The target is a DUF3757 domain-containing protein from Pseudomonas.

Target sequence: MKLKQLVLGVAVMLSGQAWANVTEYCPSPSDIKEAAPGVYKAPTASGDGEWYGVSQTGQGPVGEFELAIFAPHKDVEGETAIGEVLRCGYKLQKGGAVDMHFKREGVVASIETNGPWEEWNSRYYCDNKKVRGCAFKEVVRASKR

Starting minibinder sequence: QTIEEIVVMNFDTDKIDGLSKDDFIDEILETFKREGISLNKIKSFVDSLSEEELEDIRRKVYERKLAQ

This is the structural model for those sequences.
């Protein structure tokens, strides 16, 4: 419960609206930079955390986006699913592929089940190649203070 | 070349260890996407497999890894 800011332990709750879900995306290929041979990074839309990947099959500039995979934490009821984006997969321009992983502590993902994410085999897959075609919302877990 | 042979021969063997069933299926999809196979065709292929047949594919990929 509350500290010296008992009225404002609610301030954390009041600023919970300022913690509204940021929309994230599989990064566009042009935003993914090779930080070292075969090691790839991209910024998140929120500016917190990062996209990170290591290619076992190639090096060089990232090419076409191929497929994103989302795993729901629970059976999905209704229009949204809560879970994790397991990866966004890309071809490399000179051959090979890289899977990019969303890395941010304390954050899970939410997707709309009636959008570009298609359910199959208890997971959701998105191969929408448009810029920002595979979007999800960050859901920040509140922690006890 | 059969669809099964495509996945066995093109699966990234560095990723075969320790996969759950669902994670293995995800890697099969990624392998087929890299090989230009449509997502619907991939789903139809995987849907046609029994669990036993799926595990036979895993074993063949692992055997390919050991032969490297």
């Amino acid at each position: 419960m509350k500290l010296k800011q008992l009225v404002l332990g609610v301030a954390v709750m009041l600023s919970g609206q300022a913690w509204a879900n940021v929309t994230e995306y599989c990064p566009s290929p042009s935003d993914i930079k090779e930080a070292a041979p075969g090691v790839y990074k991209a910024p998140t839309a929120s500016g917190d955390g990062e996209w990170y990947g290591v290619s076992q099959t190639g090096q060089g500039p990232v090419g076409e986006f191929e497929l994103a995979i989302f795993a729901p934490h629970k059976d999905v009821e209704g229009e949204t699913a809560i879970g994790e984006v397991l990866r966004c997969g890309y071809k490399l321009q000179k051959g090979g592929a890289v899977d990019m992983h969303f890395k941010r502590e304390g954050v899970v993902a939410s997707i709309e089940t009636n959008g570009p994410w298609e359910e199959w085999n208890s997971r959701y897959y998105c191969d929408n190649k448009k810029v920002r075609g595979c979007a999800f919302k960050e859901v920040v877990r509140a922690s006890k203070r | 070349q059969t669809i099964e042979e495509i996945v066995v021969m093109n699966f990234d063997t560095d990723k075969i260890d320790g996969l759950s069933k669902d994670d293995f299926i995800d890697e099969i999809l990624e392998t087929f996407k890299r090989e230009g196979i449509s997502l619907n065709k991939i789903k139809s292929f995987v849907d046609s497999l029994s669990e036993e047949e799926l595990e036979d594919i895993r074993r063949k990929v692992y055997e390919r890894k050991l032969a490297q």

Every structure and binding effect described here is inferred by computation, and none has been measured.

What happens with phenylalanine in place of Asp47, on the binder's third helix?

Prediction: The modelled interaction gets much weaker. Asp47 rests against the target's Trp120 and forms a hydrogen bond with it. A phenylalanine side chain cannot make that bond, which may explain the loss, though the mutant has no reliable bound structure in which to check.

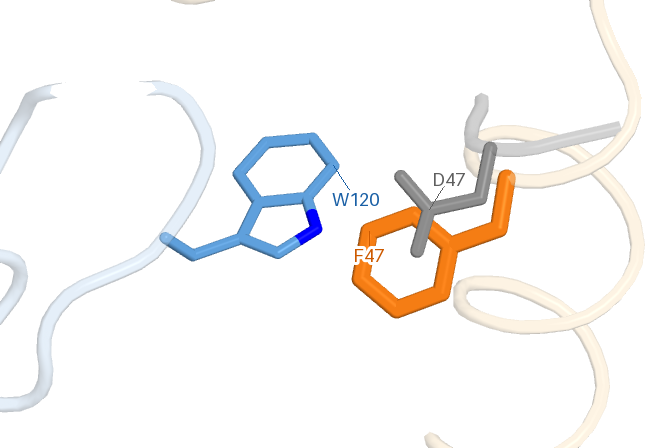
Phenylalanine in place of Asp47, overlaid on the earlier pose, with the old side chain gray, the new one orange and the target's Trp120 blue. Dashes in these pictures mark polar contacts in a single prediction; some don't hold up in repeat predictions, and the text doesn't count them.

How does methionine in place of Leu29, on the binder's second helix, compare?

Prediction: The modelled interaction is essentially unchanged. Leu29 touches the target's Leu67, Trp120 and Tyr125. Methionine, also nonpolar but more flexible, keeps the aromatic partners and lets go of Leu67. Nearby, the binder's Glu30 settles against the target's Arg87 and away from Glu66, while binder Lys33 gains packing with target Asp127 and binder Asp26 loses packing with target Arg123. These shifts may roughly cancel, and the starting design remains the running best.

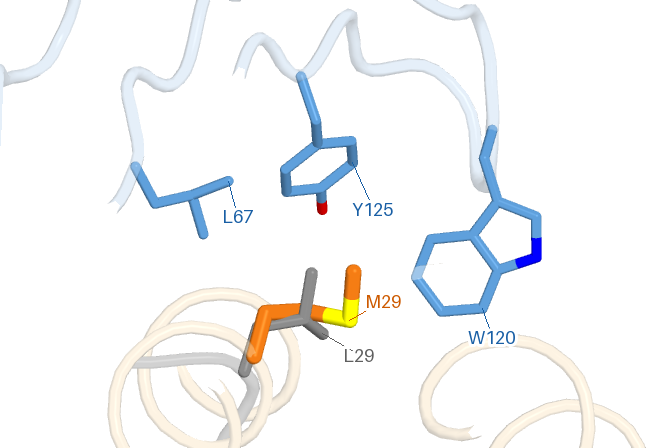
Methionine in place of Leu29, with the target's Leu67, Trp120 and Tyr125.

What about tryptophan in place of the binder's Asp47?

Prediction: This edit is computed to be strongly unfavorable. Aspartate can accept a hydrogen bond from the ring NH of the target's Trp120, whereas tryptophan offers only another donor, on a much larger frame. The mutant cannot be placed with confidence, so there is no evidence that ring stacking compensates.

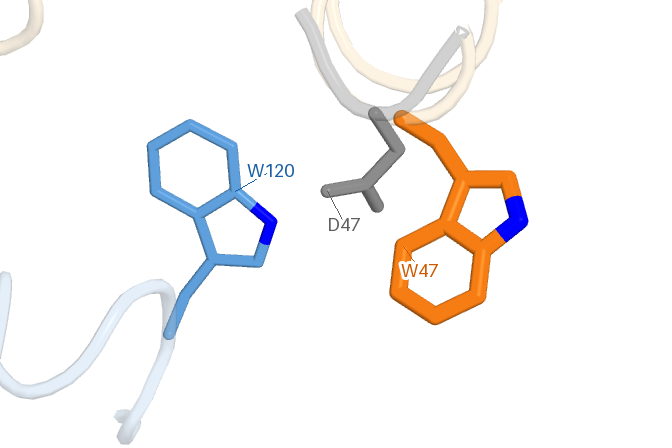
Tryptophan in place of Asp47, overlaid on the earlier pose beside the target's Trp120.

And leucine in place of the binder's Asp47?

Prediction: Here too, the modelled interaction gets far weaker. Leucine resembles aspartate in shape but lacks the oxygens to bond with the target's Trp120. Its own contacts are uncertain, but the result suggests that lost polarity, more than added bulk, is the shared problem.

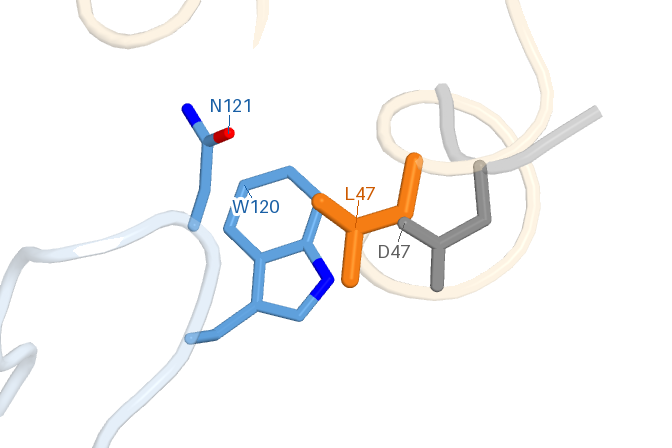
Leucine in place of Asp47, overlaid on the earlier pose near the target's Trp120 and Asn121.

What does alanine in place of Glu27 do on the binder's second helix?

Prediction: It is computed to be highly unfavorable. Glu27 forms a salt bridge with the target's Arg87 while lying near the like-charged Asp99. Alanine removes both the attraction and the repulsion, and no dependable binding arrangement emerges. The bridge appears to be worth more than the repulsion costs.

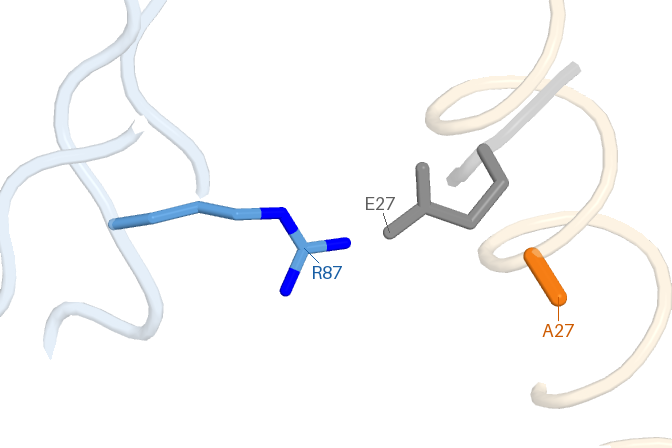
Alanine in place of Glu27, with the target's Arg87.

How does the binder fare with tyrosine in place of Arg34, farther along that helix?

Prediction: The modelled interaction becomes much weaker. Arg34 lies against the target's small Ala97. A rigid ring may fit poorly where a flexible, charged chain sits, but the mutant's position is too uncertain to establish the cause.

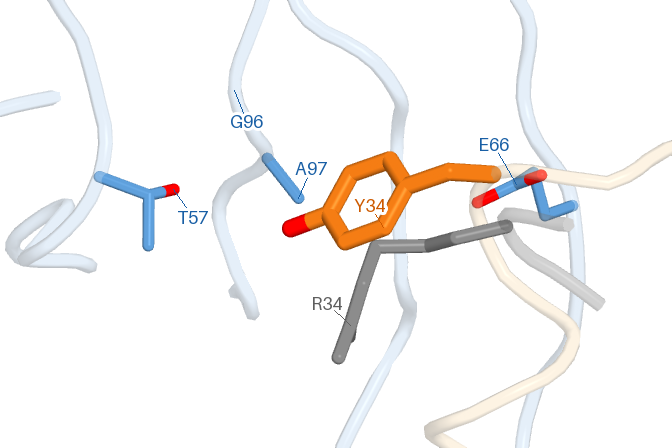
Tyrosine in place of Arg34, with the target's Thr57, Glu66, Gly96 and Ala97.

What follows from tryptophan in place of the binder's Leu29?

Prediction: A much weaker modelled interaction. Leucine nestles among the target's Leu67, Trp120 and Tyr125, while the mutant finds no convincing fit. Since slender methionine is tolerated, the broad double ring is probably too large for this space.

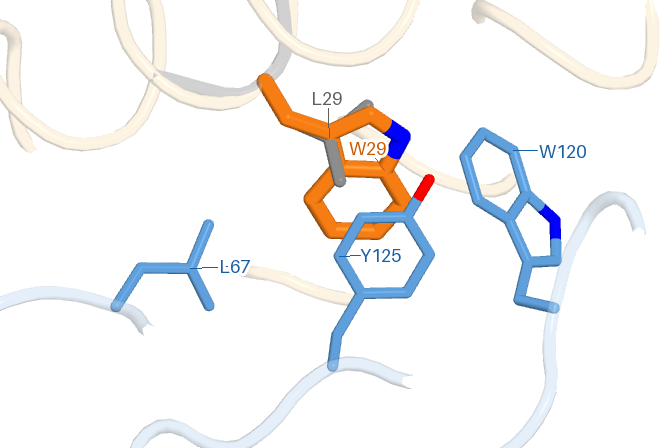
Tryptophan in place of Leu29, overlaid on the earlier pose with the target's Leu67, Trp120 and Tyr125.

On the binder's third helix, what is the effect of tyrosine in place of Leu39?

Prediction: The edit is computed to be very unfavorable. Leu39 makes a nonpolar contact with the target's Leu67. Tyrosine brings extra length and a hydroxyl that needs water or a polar partner. Either could disturb the fit, although its new contacts cannot be assigned reliably.

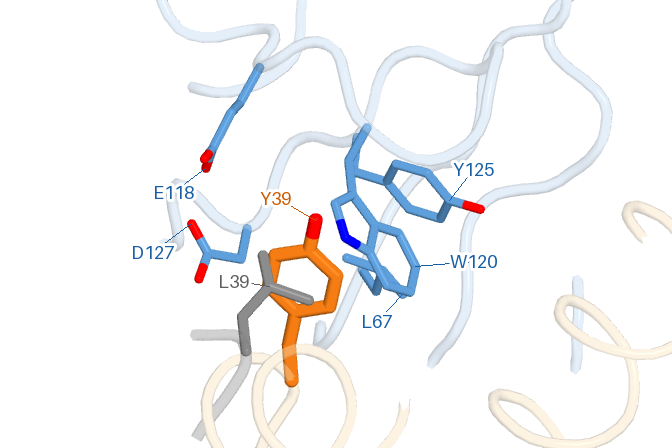
Tyrosine in place of Leu39, with the target's Leu67, Glu118, Trp120, Tyr125 and Asp127.

What if the binder's second helix has glycine in place of Asp26?

Prediction: The modelled interaction gets weaker. Asp26 touches the target's Ile69, forms a salt bridge with Arg123 and hydrogen-bonds to Tyr125. Glycine has no side chain for these jobs and also tends to loosen helices. Both effects may contribute, and the bound arrangement is left unresolved.

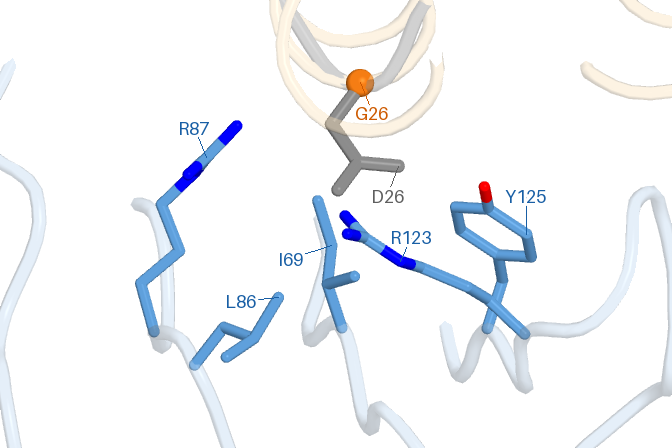
Glycine in place of Asp26, overlaid on the earlier pose with the target's Ile69, Leu86, Arg87, Arg123 and Tyr125.

Where does tyrosine in place of the binder's Asp47 land?

Prediction: It is computed to be strongly unfavorable. Tyrosine can form hydrogen bonds, but its hydroxyl sits much farther from the backbone than aspartate's oxygens, and the mutant has no trustworthy placement. Taken together, the edits here suggest that the target's Trp120 suits a short, polar partner at this position.

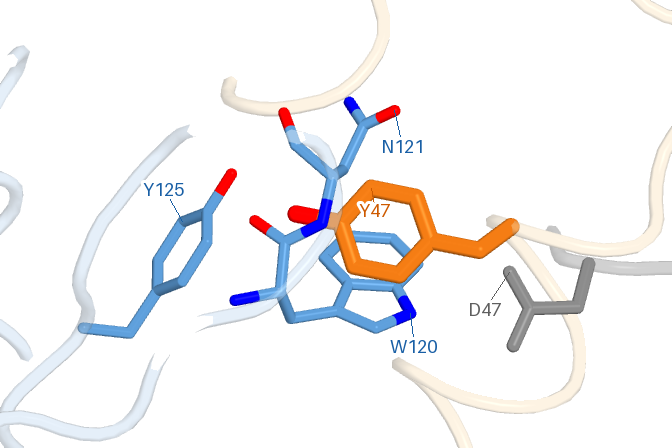
Tyrosine in place of Asp47, overlaid on the earlier pose with the target's Trp120, Asn121 and Tyr125.

What comes of isoleucine in place of the binder's Leu29?

Prediction: This mutant's modelled interaction is weaker. Whether it still reaches the target's Leu67, Trp120 and Tyr125 is unclear. Isoleucine matches leucine in size but branches right beside the backbone, which neither leucine nor methionine does. Shape therefore seems to matter here as well as volume.

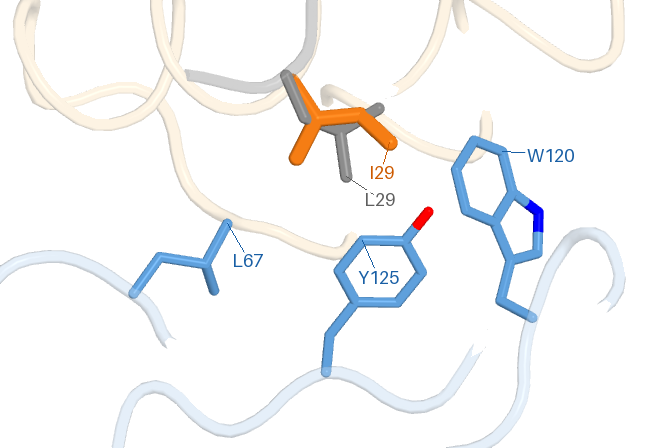
Isoleucine in place of Leu29, with the target's Leu67, Trp120 and Tyr125.

How does glutamate in place of the binder's Asp26 perform?

Prediction: The edit is computed to be unfavorable. Glutamate keeps the negative charge but carries it one carbon farther out. That may spoil the geometry that lets aspartate engage the target's Arg123 and Tyr125 together, though no firm structure of the complex is available to confirm it.

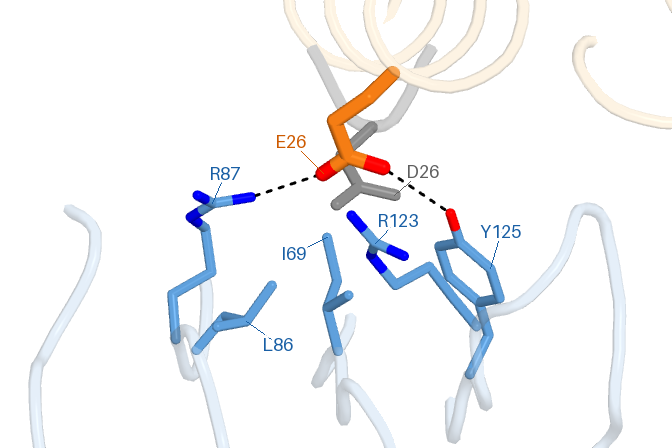
Glutamate in place of Asp26, with the target's Ile69, Leu86, Arg87, Arg123 and Tyr125.

What about leucine in place of Ile57, on the binder's fourth helix?

Prediction: The modelled interaction weakens. Ile57 has no consistent contact with the target, and the mutant's docking is uncertain, so contacts do not explain this result. A change in the binder's internal packing is one possibility.

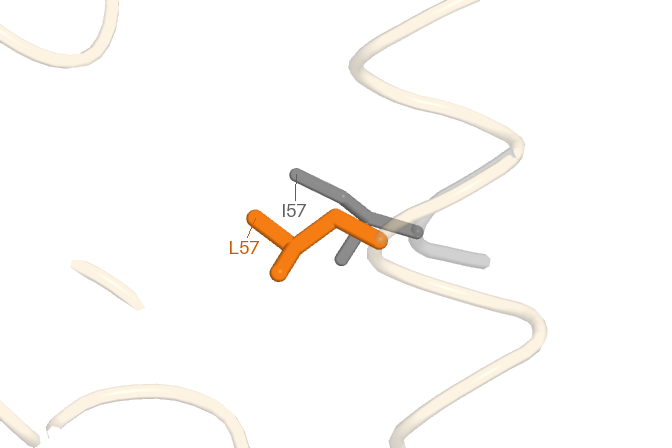
Leucine in place of Ile57, with no target residue near enough to draw.

Back on the binder's third helix, what does threonine in place of Lys43 do?

Prediction: It is computed to be unfavorable. Lys43 lies along the target's Trp120 and forms a salt bridge with Glu118. Short, uncharged threonine is unlikely to fill either role, and the mutant settles into no clear binding position. The starting design is still the running best.

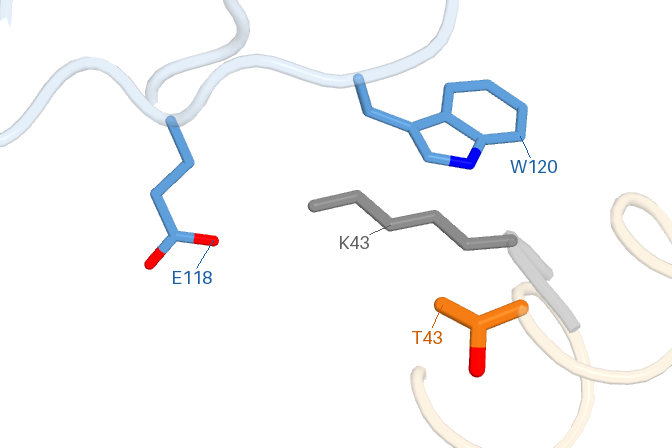
Threonine in place of Lys43, overlaid on the earlier pose with the target's Glu118 and Trp120.

What happens with methionine in place of Glu30, on the binder's second helix?

Prediction: The modelled interaction gets stronger. Glu30 touches the target's Leu67 and forms a salt bridge with Arg87, but it also sits near the target's negatively charged Glu66 and Asp99. Methionine gives up the bridge and fits against Leu67, Ile69 and Arg87. Relief from repulsion, together with better coverage of a nonpolar patch, plausibly outweighs the lost charge pair. This mutant becomes the running best.

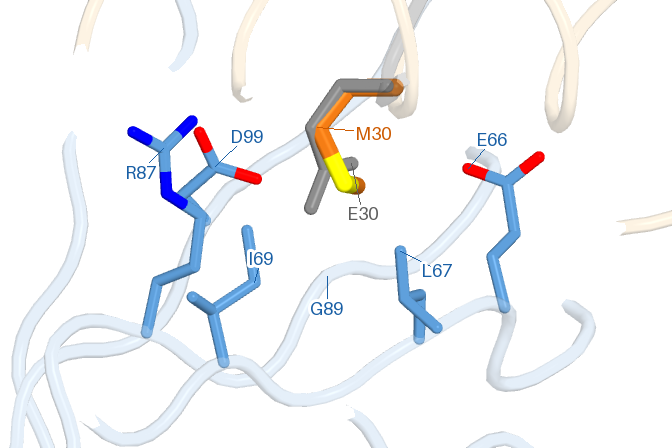
Methionine in place of Glu30, with the target's Glu66, Leu67, Ile69, Arg87, Gly89 and Asp99.

With Met30 retained, what is the effect of asparagine in place of Asp14, in a binder loop?

Prediction: The edit is computed to be favorable. Asp14 only grazes the target's Gln56, whereas asparagine rests against it. The two binder side chains are nearly the same size, so the neutral amide may simply sit more comfortably there than a charged group that holds tightly to water. Asn14 joins Met30 in the running best.

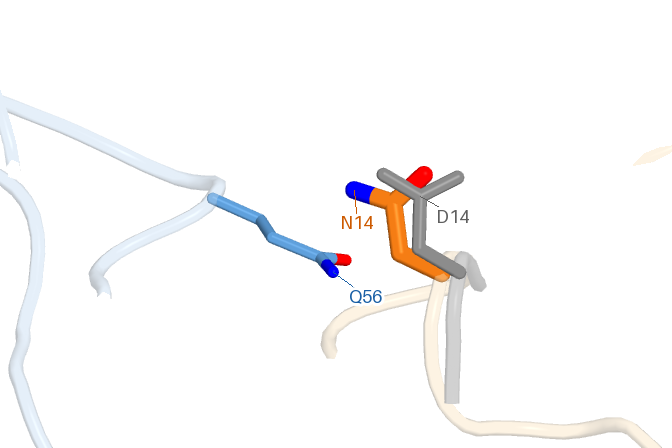
Asparagine in place of Asp14, with the target's Gln56.

How does that design respond to alanine in place of Ile42, on its third helix?

Prediction: Its modelled interaction gets much stronger. Neither isoleucine nor alanine keeps up a contact with the target here, so direct contacts do not account for the gain. Alanine is small and favors helices, and it might help the binder present neighbors such as Lys43 and Val46, but that is conjecture. The running best now carries Asn14, Met30 and Ala42.

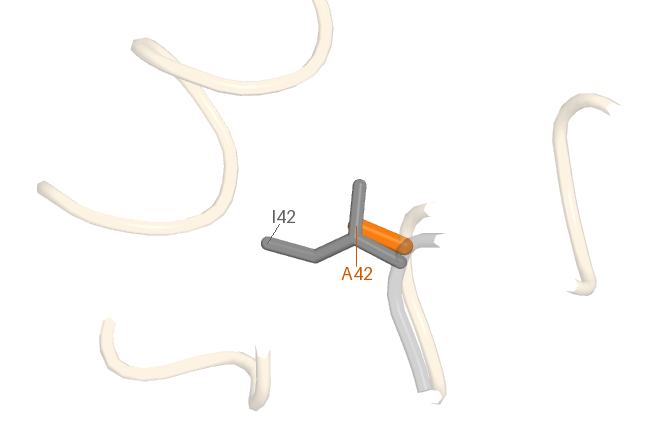
Alanine in place of Ile42, with no target residue near enough to draw.

On this background, what comes of tyrosine in place of the binder's Asp26?

Prediction: The edit is computed to be strongly unfavorable. In the running best, Asp26 touches the target's Ile69 and Tyr125, hydrogen-bonds to Tyr125 and pairs with Arg123. Tyrosine keeps Ile69 but otherwise turns to the target's Arg87 and Asp99, forming a hydrogen bond with the latter.

Other contacts rearrange too. Binder Asp22 trades its hydrogen bond to target Asn121 for a salt bridge with Arg123, binder Asp23 gains a bridge to target Arg87, and binder Asn14 leaves target Gln56. The new contacts apparently do not repay the losses. As with glycine and glutamate, the result suggests a need for both aspartate's charge and its short reach, and the edit is not kept.

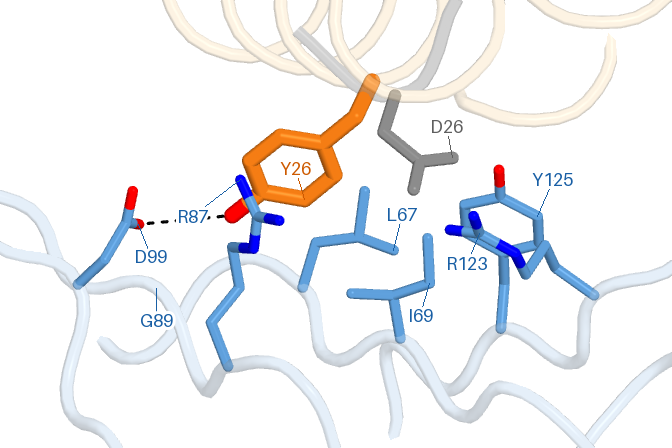
Tyrosine in place of Asp26, with the target's Leu67, Ile69, Arg87, Gly89, Asp99, Arg123 and Tyr125.

The best design overall has asparagine in place of Asp14, methionine in place of Glu30 and alanine in place of Ile42. Its modelled interaction is much stronger than that of the starting design, and its interface is predicted with confidence.

Final sequence: QTIEEIVVMNFDTNKIDGLSKDDFIDEILMTFKREGISLNKAKSFVDSLSEEELEDIRRKVYERKLAQ

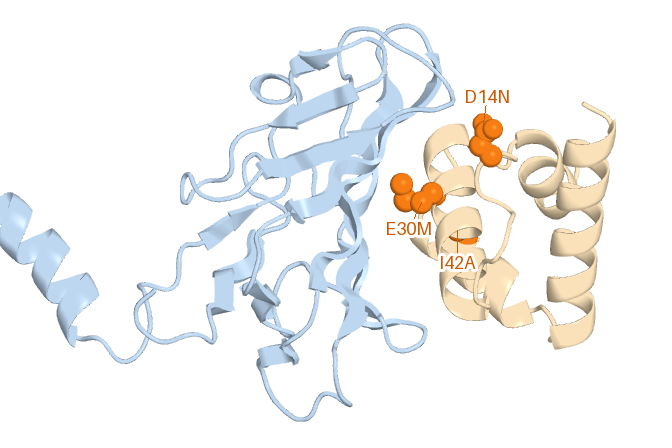
The whole final complex, with the target pale blue, the binder pale orange and the side chains that differ from the start as orange spheres.

Against this target, the predictions favor a binder that covers the nonpolar surface of Leu67, Ile69, Trp120 and Tyr125 with medium-sized hydrophobic side chains. On the binder, that means leucine or methionine at position 29, methionine at 30 and leucine at 39. The binder's Ile25 and Val46 also lie against Trp120, though neither is varied here.

Around that patch, the predictions favor precisely placed polar groups: binder Asp26 for target Arg123 and Tyr125, binder Glu27 for target Arg87, binder Lys43 for target Glu118, and binder Asp47 for target Trp120. They also prefer neutral asparagine at binder position 14, beside the target's Gln56, and, away from direct contact, alanine at 42 and isoleucine at 57.

The choices to avoid, by these predictions, are aromatic rings at binder positions 26, 29, 34, 39 and 47, leucine at 47, branching next to the backbone at 29, and loss of the charged side chains at 26, 27 or 43. Even an acid has to suit its surroundings: glutamate seems too long at position 26, and at position 30 it appears to sit too close to the target's own negative charges.